The starting design is a nanobody modelled against a GGDEF domain-containing protein from Shewanella, where it sits on a mostly helical surface and the loops beside it. Nothing described here has been made or assayed, so every structure and binding effect is a prediction.

Target: MTQLYNRRAFFNLGRQIAQQAQQPLAFIMFDIDHFKRINDHWGHAMGDAALIHIAKLTQTKLRSQDILARLGGEEFGLILPNTHLEQAWQVAESIRHGFDTQPLQLDGHSIHCTASFGIASLSLPQVNHPDEAQTLLETLFNNADQAMMQAKRTGRNRVNSAKNCHPI

Starting nanobody: QVQLQESGGGLVQPGGSLRLSCTASESLSSINIMGWYRQISGKERELVARIFLNPDDTDYSDSVKGRFTITRDNTKNTVYLQMNSLKRGDTAVYYCNAFRSEGRDYEDIWGQGTQVTVSS

Predicted starting complex, target first:
């Protein structure tokens, strides 16, 4: 089971993987739906329990080489080495389904938590310089983030991919 | 690695029914997602139906909702696609897929494909 990294480690590990990867690299980004409502109704201690619950459910779906990080607040990121877009879809849908069907059970309460997901994948040629790795990583991050925002706008509790995103 | 064996395709008239079967070489409890995709001639492969296996839930493409039903039998390690009210537009090669994400590598396994033809 992979550990939960912070934002700094996520991007440092992502750059290292991008420099060495010769097969598709996939990113998954997700944001807990209506997390403010959880805090407002149940308090911040329950919100923190929801974050832990979400992280644990996510970890059960990952390989040891996969990277999971909390990027801030209620936002999480995944780096999946050697993973095609279709495989990333399957991973994201498996995680999404786990959230949707396994509510947080704490102190006699059952709290339903869902998330909205964005995925991106690129085939990686040989990367010769750290600047190329950084640019590629930023592209994947921005594409996954845009897809995640589209998932939120179109109804939440769903997975979108950058492949389905159109410029303006 | 999980192996899949498909059966149940064939020729049927519009309005008819078929049942596809997909048997896994391992217990369904070890598999995260199973389902069917189809490839209509000249088009990309598309999702038809999938079943999440722990815990159970189902997902259908809009074009088949209300007509197709995906189910499972754990004792036979088999997933079924019941296809009712078939239309000419359902003519395609149907592929069973199994996905497992636990372990060192993702397993994304496809069957050989089963022809379904809806014709008068």
């Amino acid at each position: 089971m992979t550990q939960l990294y912070n934002r700094r480690a996520f991007f440092n590990l992502g750059r290292q993987i991008a420099q060495q990867a010769q097969q598709p690299l996939a990113f998954i980004m997700f944001d807990i739906d209506h997390f403010k409502r959880i805090n407002d109704h149940w308090g911040h201690a329950m919100g923190d329990a929801a974050l832990i619950h979400i992280a644990k459910l996510t970890q059960t779906k990952l390989r040891s080489q996969d990277i999971l990080a909390r990027l801030g607040g209620e936002e999480f990121g995944l780096i999946l080495p050697n993973t095609h877009l279709e495989q990333a879809w399957q991973v994201a849908e498996s995680i999404r389904h786990g959230f949707d069907t396994q509510p947080l059970q704490l102190d006699g309460h059952s709290i339903h938590c869902t998330a909205s997901f964005g995925i991106a994948s690129l085939s990686l040629p040989q990367v010769n310089h750290p600047d190329e790795a950084q640019t590629l990583l930023e592209t994947l991050f921005n594409n996954a983030d845009q897809a995640m925002m589209q998932a939120k706008r179109t109804g939440r509790n769903r997975v979108n991919s950058a492949k389905n995103c159109h410029p303006i | 690695q999980v192996q899949l064996q498909e059966s149940g395709g064939g020729l049927v008239q519009p309005g008819g029914s078929l049942r596809l079967s997909c048997t896994a070489s391992e217990s369904l409890s070890s598999i995260n997602i199973m389902g069917w995709y189809r490839q209509i001639s000249g088009k990309e492969r598309e999702l038809v139906a999938r079943i999440f296996l722990n815990p159970d839930d189902t997902d259908y493409s809009d074009s088949v909702k209300g007509r197709f039903t995906i189910t499972r039998d754990n004792t036979k390690n088999t997933v079924y696609l019941q296809m009712n009210s078939l239309k000419r537009g359902d003519t395609a090669v149907y592929y069973c897929n199994a996905f497992r994400s636990e372990g060192r590598d993702y397993e994304d396994i496809w069957g050989q494909g089963t022809q379904v033809t809806v014709s008068s």

Residues are numbered sequentially along each chain, not by an antibody scheme. The binder's CDR2 gathers around target H97, while CDR1 and the base of CDR3 meet target Q90. The rest of CDR3 reaches the target's K61 to D66 stretch, and framework Y37 hydrogen-bonds to target E86. All swaps are in the binder, and each mutant is built on, and compared with, the best design so far.

The first mutant combines P55Y and Y106F. In CDR2, P55 rests against target H97 and T101 and makes a backbone hydrogen bond to H97. In CDR3, Y106 lies against target R63, T83 and V91 and hydrogen-bonds to D66. The pair is predicted to be deleterious, and the mutant has no reliable placement on the target. Losing proline's rigidity or tyrosine's hydroxyl could be responsible.

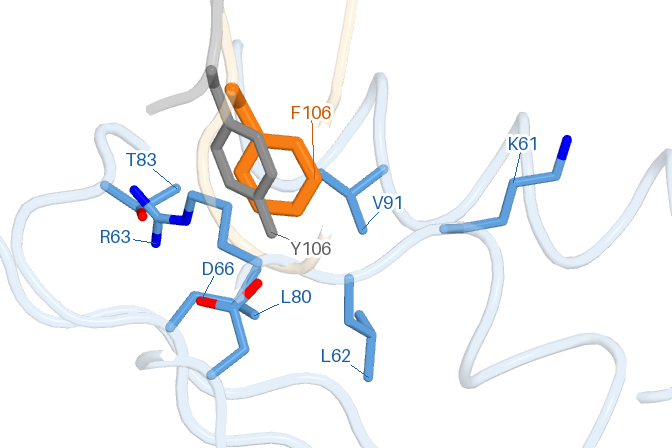
Y106F is overlaid on the earlier pose near target R63, D66 and V91, with the old side chain gray, the new one orange and target residues blue. In every panel, a dashed line is a polar contact in that particular model; a bond that most other predictions lack is treated as absent in the text.

P55R comes next, again with Y106F, replacing the same proline at target H97 and the same tyrosine at target D66. This mutant also ranks lower, with its binding mode unresolved. The shared loss of the hydroxyl is a plausible cause, although both mutants lose the proline too.

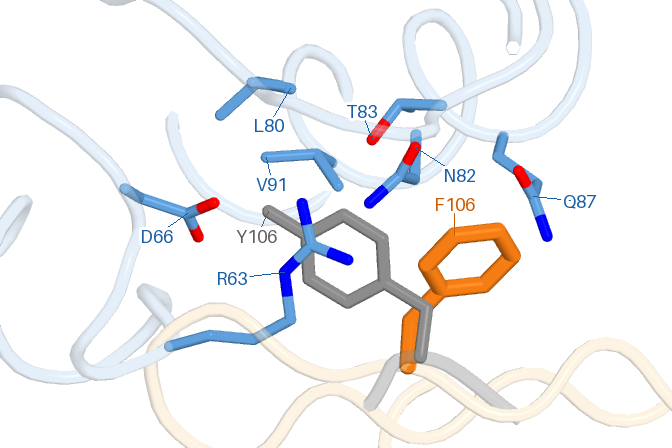
Y106F is overlaid on the earlier pose beside target R63, D66 and Q87.

F99M and D105L both alter CDR3, where F99 covers target Q90 and V91 and D105 only grazes target R63 and Q65. The result is a poorer predicted binder whose contacts cannot be read. Flexible methionine may be an inadequate substitute for a flat ring, but the leucine could also contribute.

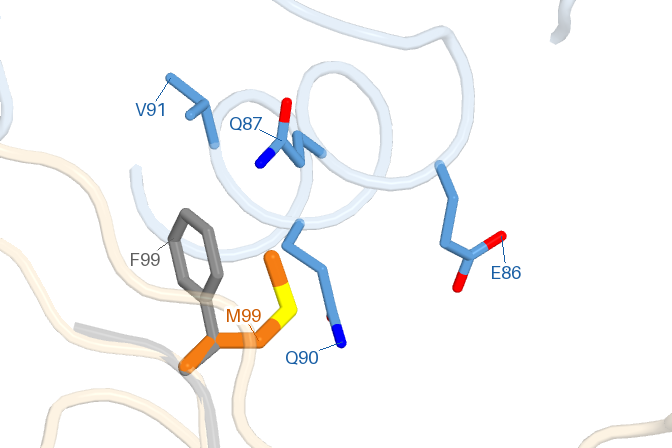
F99M is overlaid on the earlier pose next to target Q90 and V91.

F52M replaces the CDR2 ring lying against target E93 and H97, while D105S shortens the peripheral aspartate. Together they are predicted to diminish binding, and no dependable pose emerges. Because F52 makes the closer contact, its ring seems the likelier loss.

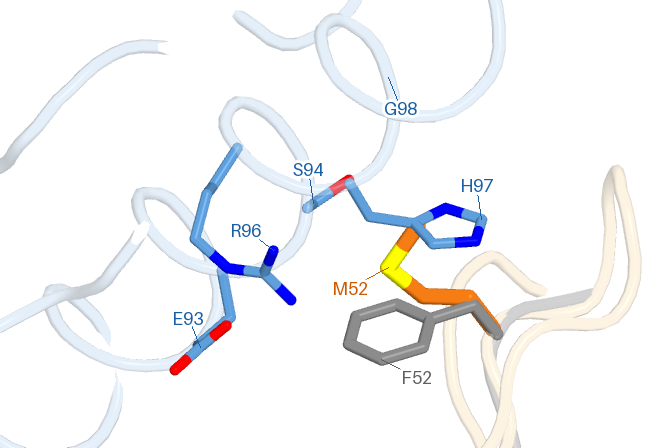
F52M is overlaid on the earlier pose near target E93 and H97.

N54Q lengthens a CDR2 residue with no lasting target contact, and N97T removes the CDR3 amide that hydrogen-bonds to target Q90. The mutant is predicted to bind more weakly, in an uncertain orientation. Threonine may be too short to keep that bond.

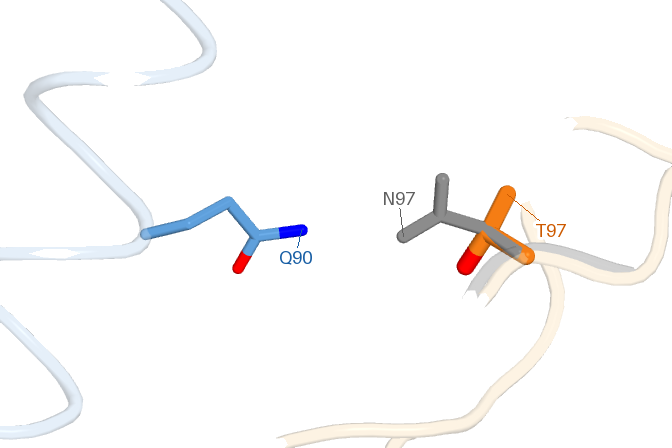
N97T is overlaid on the earlier pose beside target Q90.

N97Q, on its own, keeps the amide that meets target Q90 but extends it by one carbon. It ranks lower and cannot be placed with confidence. Since both a shorter and a longer side chain appear in poorer mutants, the position probably depends on asparagine's particular reach.

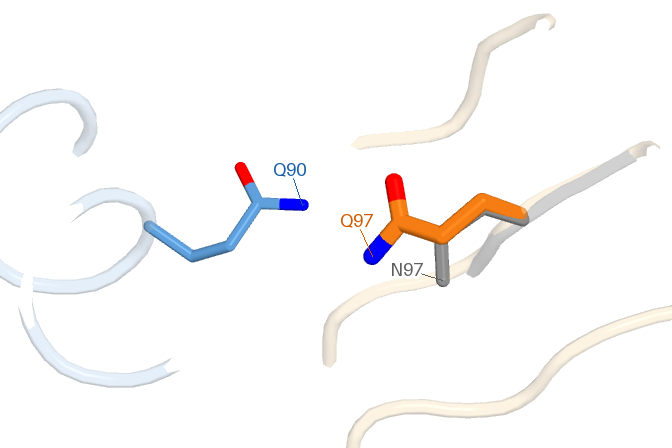
N97Q is overlaid on the earlier pose beside target Q90.

D57E lengthens a CDR2 acid that leans on target H97, and D108I replaces a CDR3 acid that brushes target Q87. The combination is predicted to be beneficial and becomes the best design so far. E57 forms a salt bridge with target R96 and a hydrogen bond to H97, despite sitting near the like-charged D100. I108 settles against target Q87. Elsewhere, binder Y37 and W110 meet the target's terminal I168, with Y37 hydrogen-bonding to its backbone, while binder I33 loosens from target Q90. Extra reach at 57 and nonpolar surface at 108 may both help, but their effects cannot be separated.

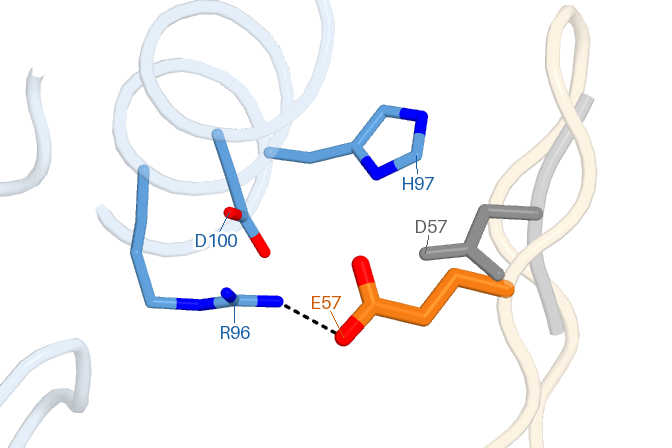
D57E is shown with target R96, H97 and D100.

With those swaps carried forward, N97Y and F99L change the hydrogen-bonding amide and the ring that both meet target Q90. This is a much poorer predicted binder, with no trustworthy pose. Tyrosine may crowd a spot suited to asparagine, and leucine may cover the helix less well than phenylalanine.

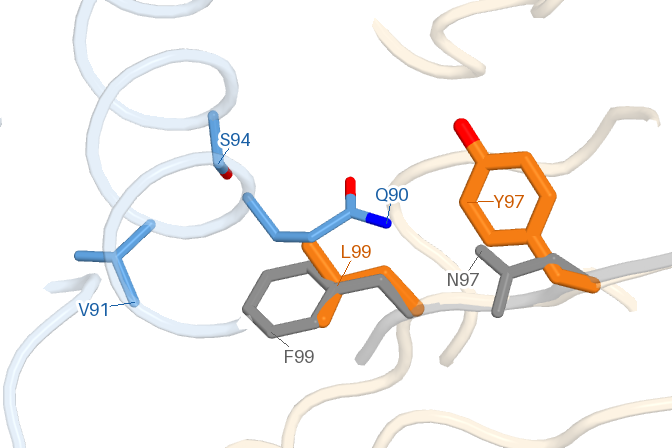
F99L and N97Y are overlaid on the earlier pose near target Q90, V91 and S94.

P55T replaces the proline touching target H97 and T101, and D105N neutralizes the aspartate at the fringe of target R63. The mutant ranks far lower, and its position is unclear. Y106 is intact here, which strengthens the suspicion that proline helps shape CDR2, though D105N may share the responsibility.

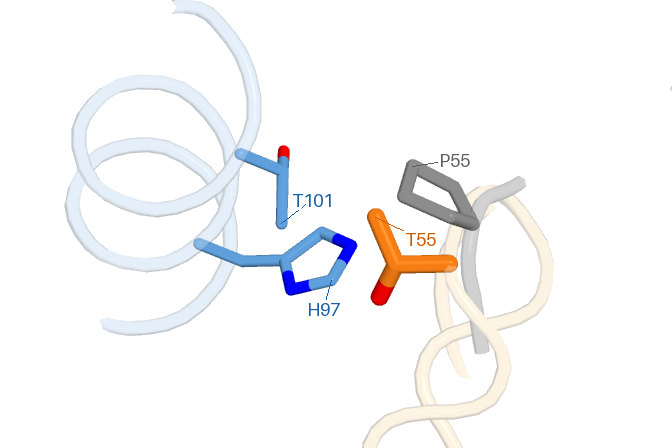
P55T is overlaid on the earlier pose beside target H97 and T101.

F52H and F99Q put polar side chains in place of the rings on target E93 and H97 and on target Q90 and V91. They are predicted to be strongly deleterious, leaving no interpretable interface. As with the earlier swaps at these positions, the loss of broad nonpolar faces may be the cause.

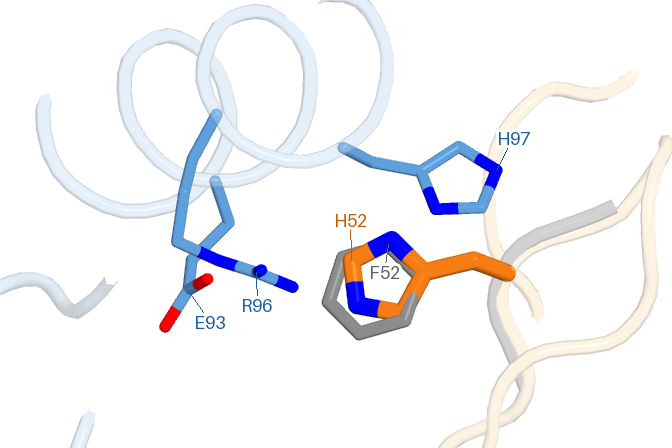
F52H is overlaid on the earlier pose near target E93, R96 and H97.

I33N changes a CDR1 residue that now only skims target Q90, E93 and S94. This mutant is predicted to bind more tightly and becomes the best design so far. N33 hydrogen-bonds to target Q90, although binder Y37 loses its bond to the backbone of target I168. A small amide probably suits this polar patch better than a loosely fitting hydrocarbon.

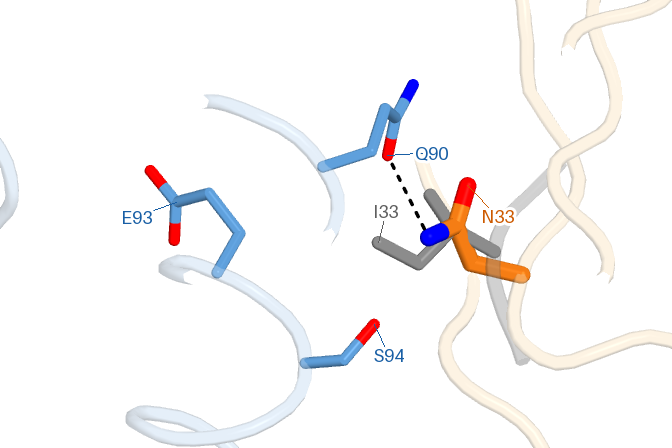
I33N is shown with target Q90, E93 and S94.

D105I and Y106F follow. D105 still scarcely reaches target R63, whereas Y106 now lies against target R63, Q87 and V91 and hydrogen-bonds to D66, Q87 and the K61 backbone. The pair is predicted to diminish binding sharply, and the pose becomes unreliable. P55 is retained this time, so suspicion again falls on the missing hydroxyl, though Y106F is never tried alone.

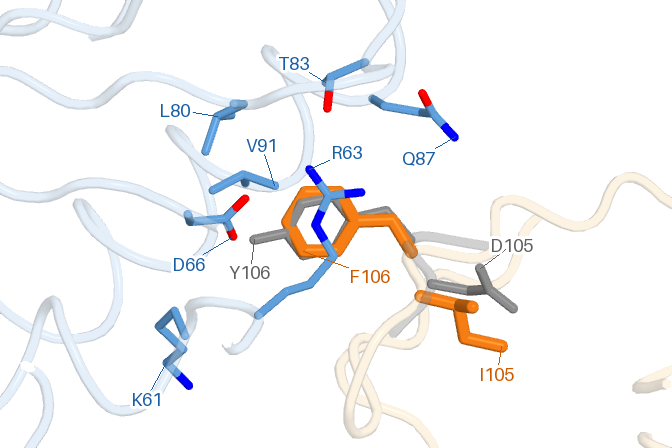
Y106F and D105I are overlaid on the earlier pose near target K61, R63, D66 and Q87.

E57L removes the carboxylate that at this stage hydrogen-bonds to target H97, touches T101 and lies close to D100. The mutant ranks much lower and lacks a well-defined placement. Leucine would relieve any repulsion from target D100, so an acid's polar interactions with target H97 and nearby R96 appear to matter more.

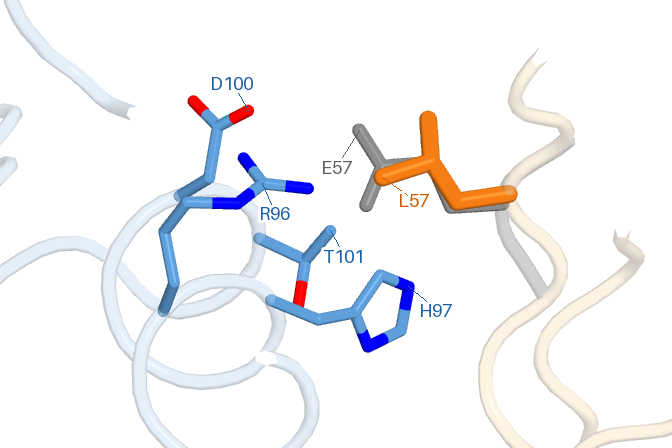
E57L is overlaid on the earlier pose among target R96, H97, D100 and T101.

N54D adds a charge at a position with no persistent target contact. The swap is predicted to be neutral and is not kept. D54 likewise stays clear of the target, which probably explains the tolerance, and a new hydrogen bond from binder R104 to target S64 brings no evident gain.

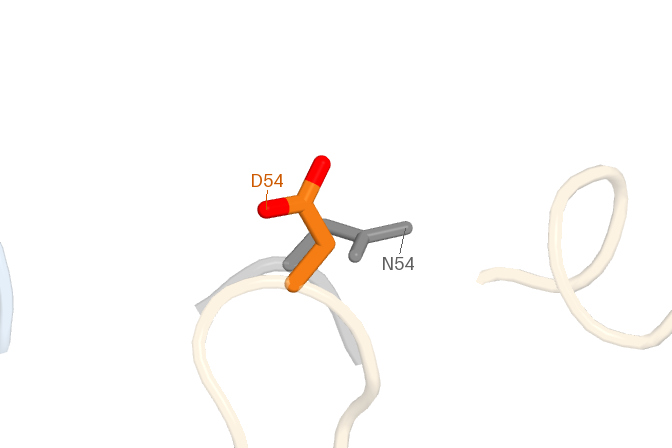
N54D is shown with no target residue close enough to draw.

G103S and R104G alter CDR3 where G103 has no regular partner and R104 now only grazes target R63. The pair is predicted to boost binding and is kept. S103 still makes no consistent contact and G104 remains marginal, so the contacts do not explain the gain. Removing a positive charge near target R63, or shifting the loop's flexible point, might contribute.

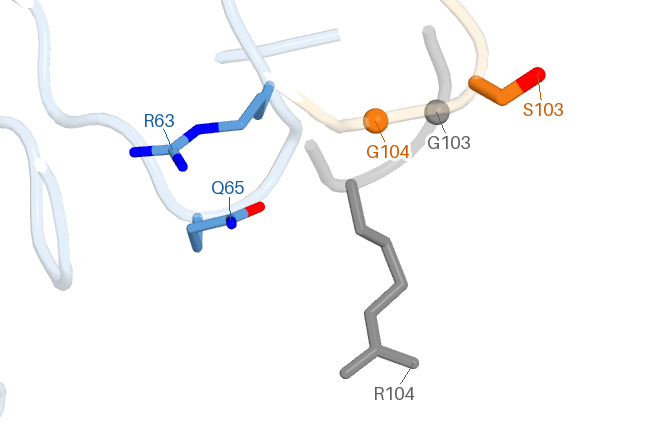
R104G and G103S are shown near target R63 and Q65.

That mutant is the best overall, carrying I33N, D57E, G103S, R104G and D108I. It ranks far higher than the start, though its predicted interface is only moderately certain.

Final nanobody: QVQLQESGGGLVQPGGSLRLSCTASESLSSINNMGWYRQISGKERELVARIFLNPDETDYSDSVKGRFTITRDNTKNTVYLQMNSLKRGDTAVYYCNAFRSESGDYEIIWGQGTQVTVSS

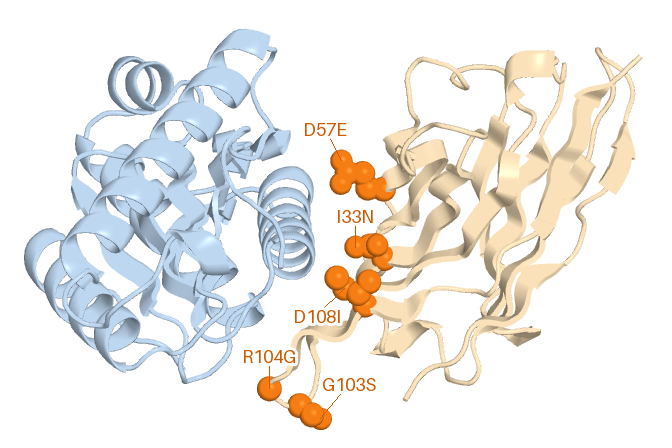
The final complex has the target in pale blue, the binder in pale orange and the side chains that differ from the start as orange spheres.

Against this target, the predictions favor nonpolar faces laid on the helix, surrounded by polar groups of suitable reach. Binder F52 covers target E93 and H97, and F99 covers target Q90 and V91. Binder Y106 links the helix to the target's K61 to D66 stretch, and P55 holds a backbone bond to target H97. Every mutant altering these residues ranks lower, although always with a second swap present.

The clearest single-swap evidence favors asparagine at binder 33 for target Q90, asparagine over glutamine at binder 97, and glutamate over leucine at binder 57, facing target R96 and H97. In the final model, binder R50 also forms a salt bridge with target E93, and I108 rests on target E86, Q87 and Q90. The predictions argue against giving up the rings, the tyrosine hydroxyl, the proline or the acid at 57, while binder positions 54, 103 and 104 appear to leave room for change.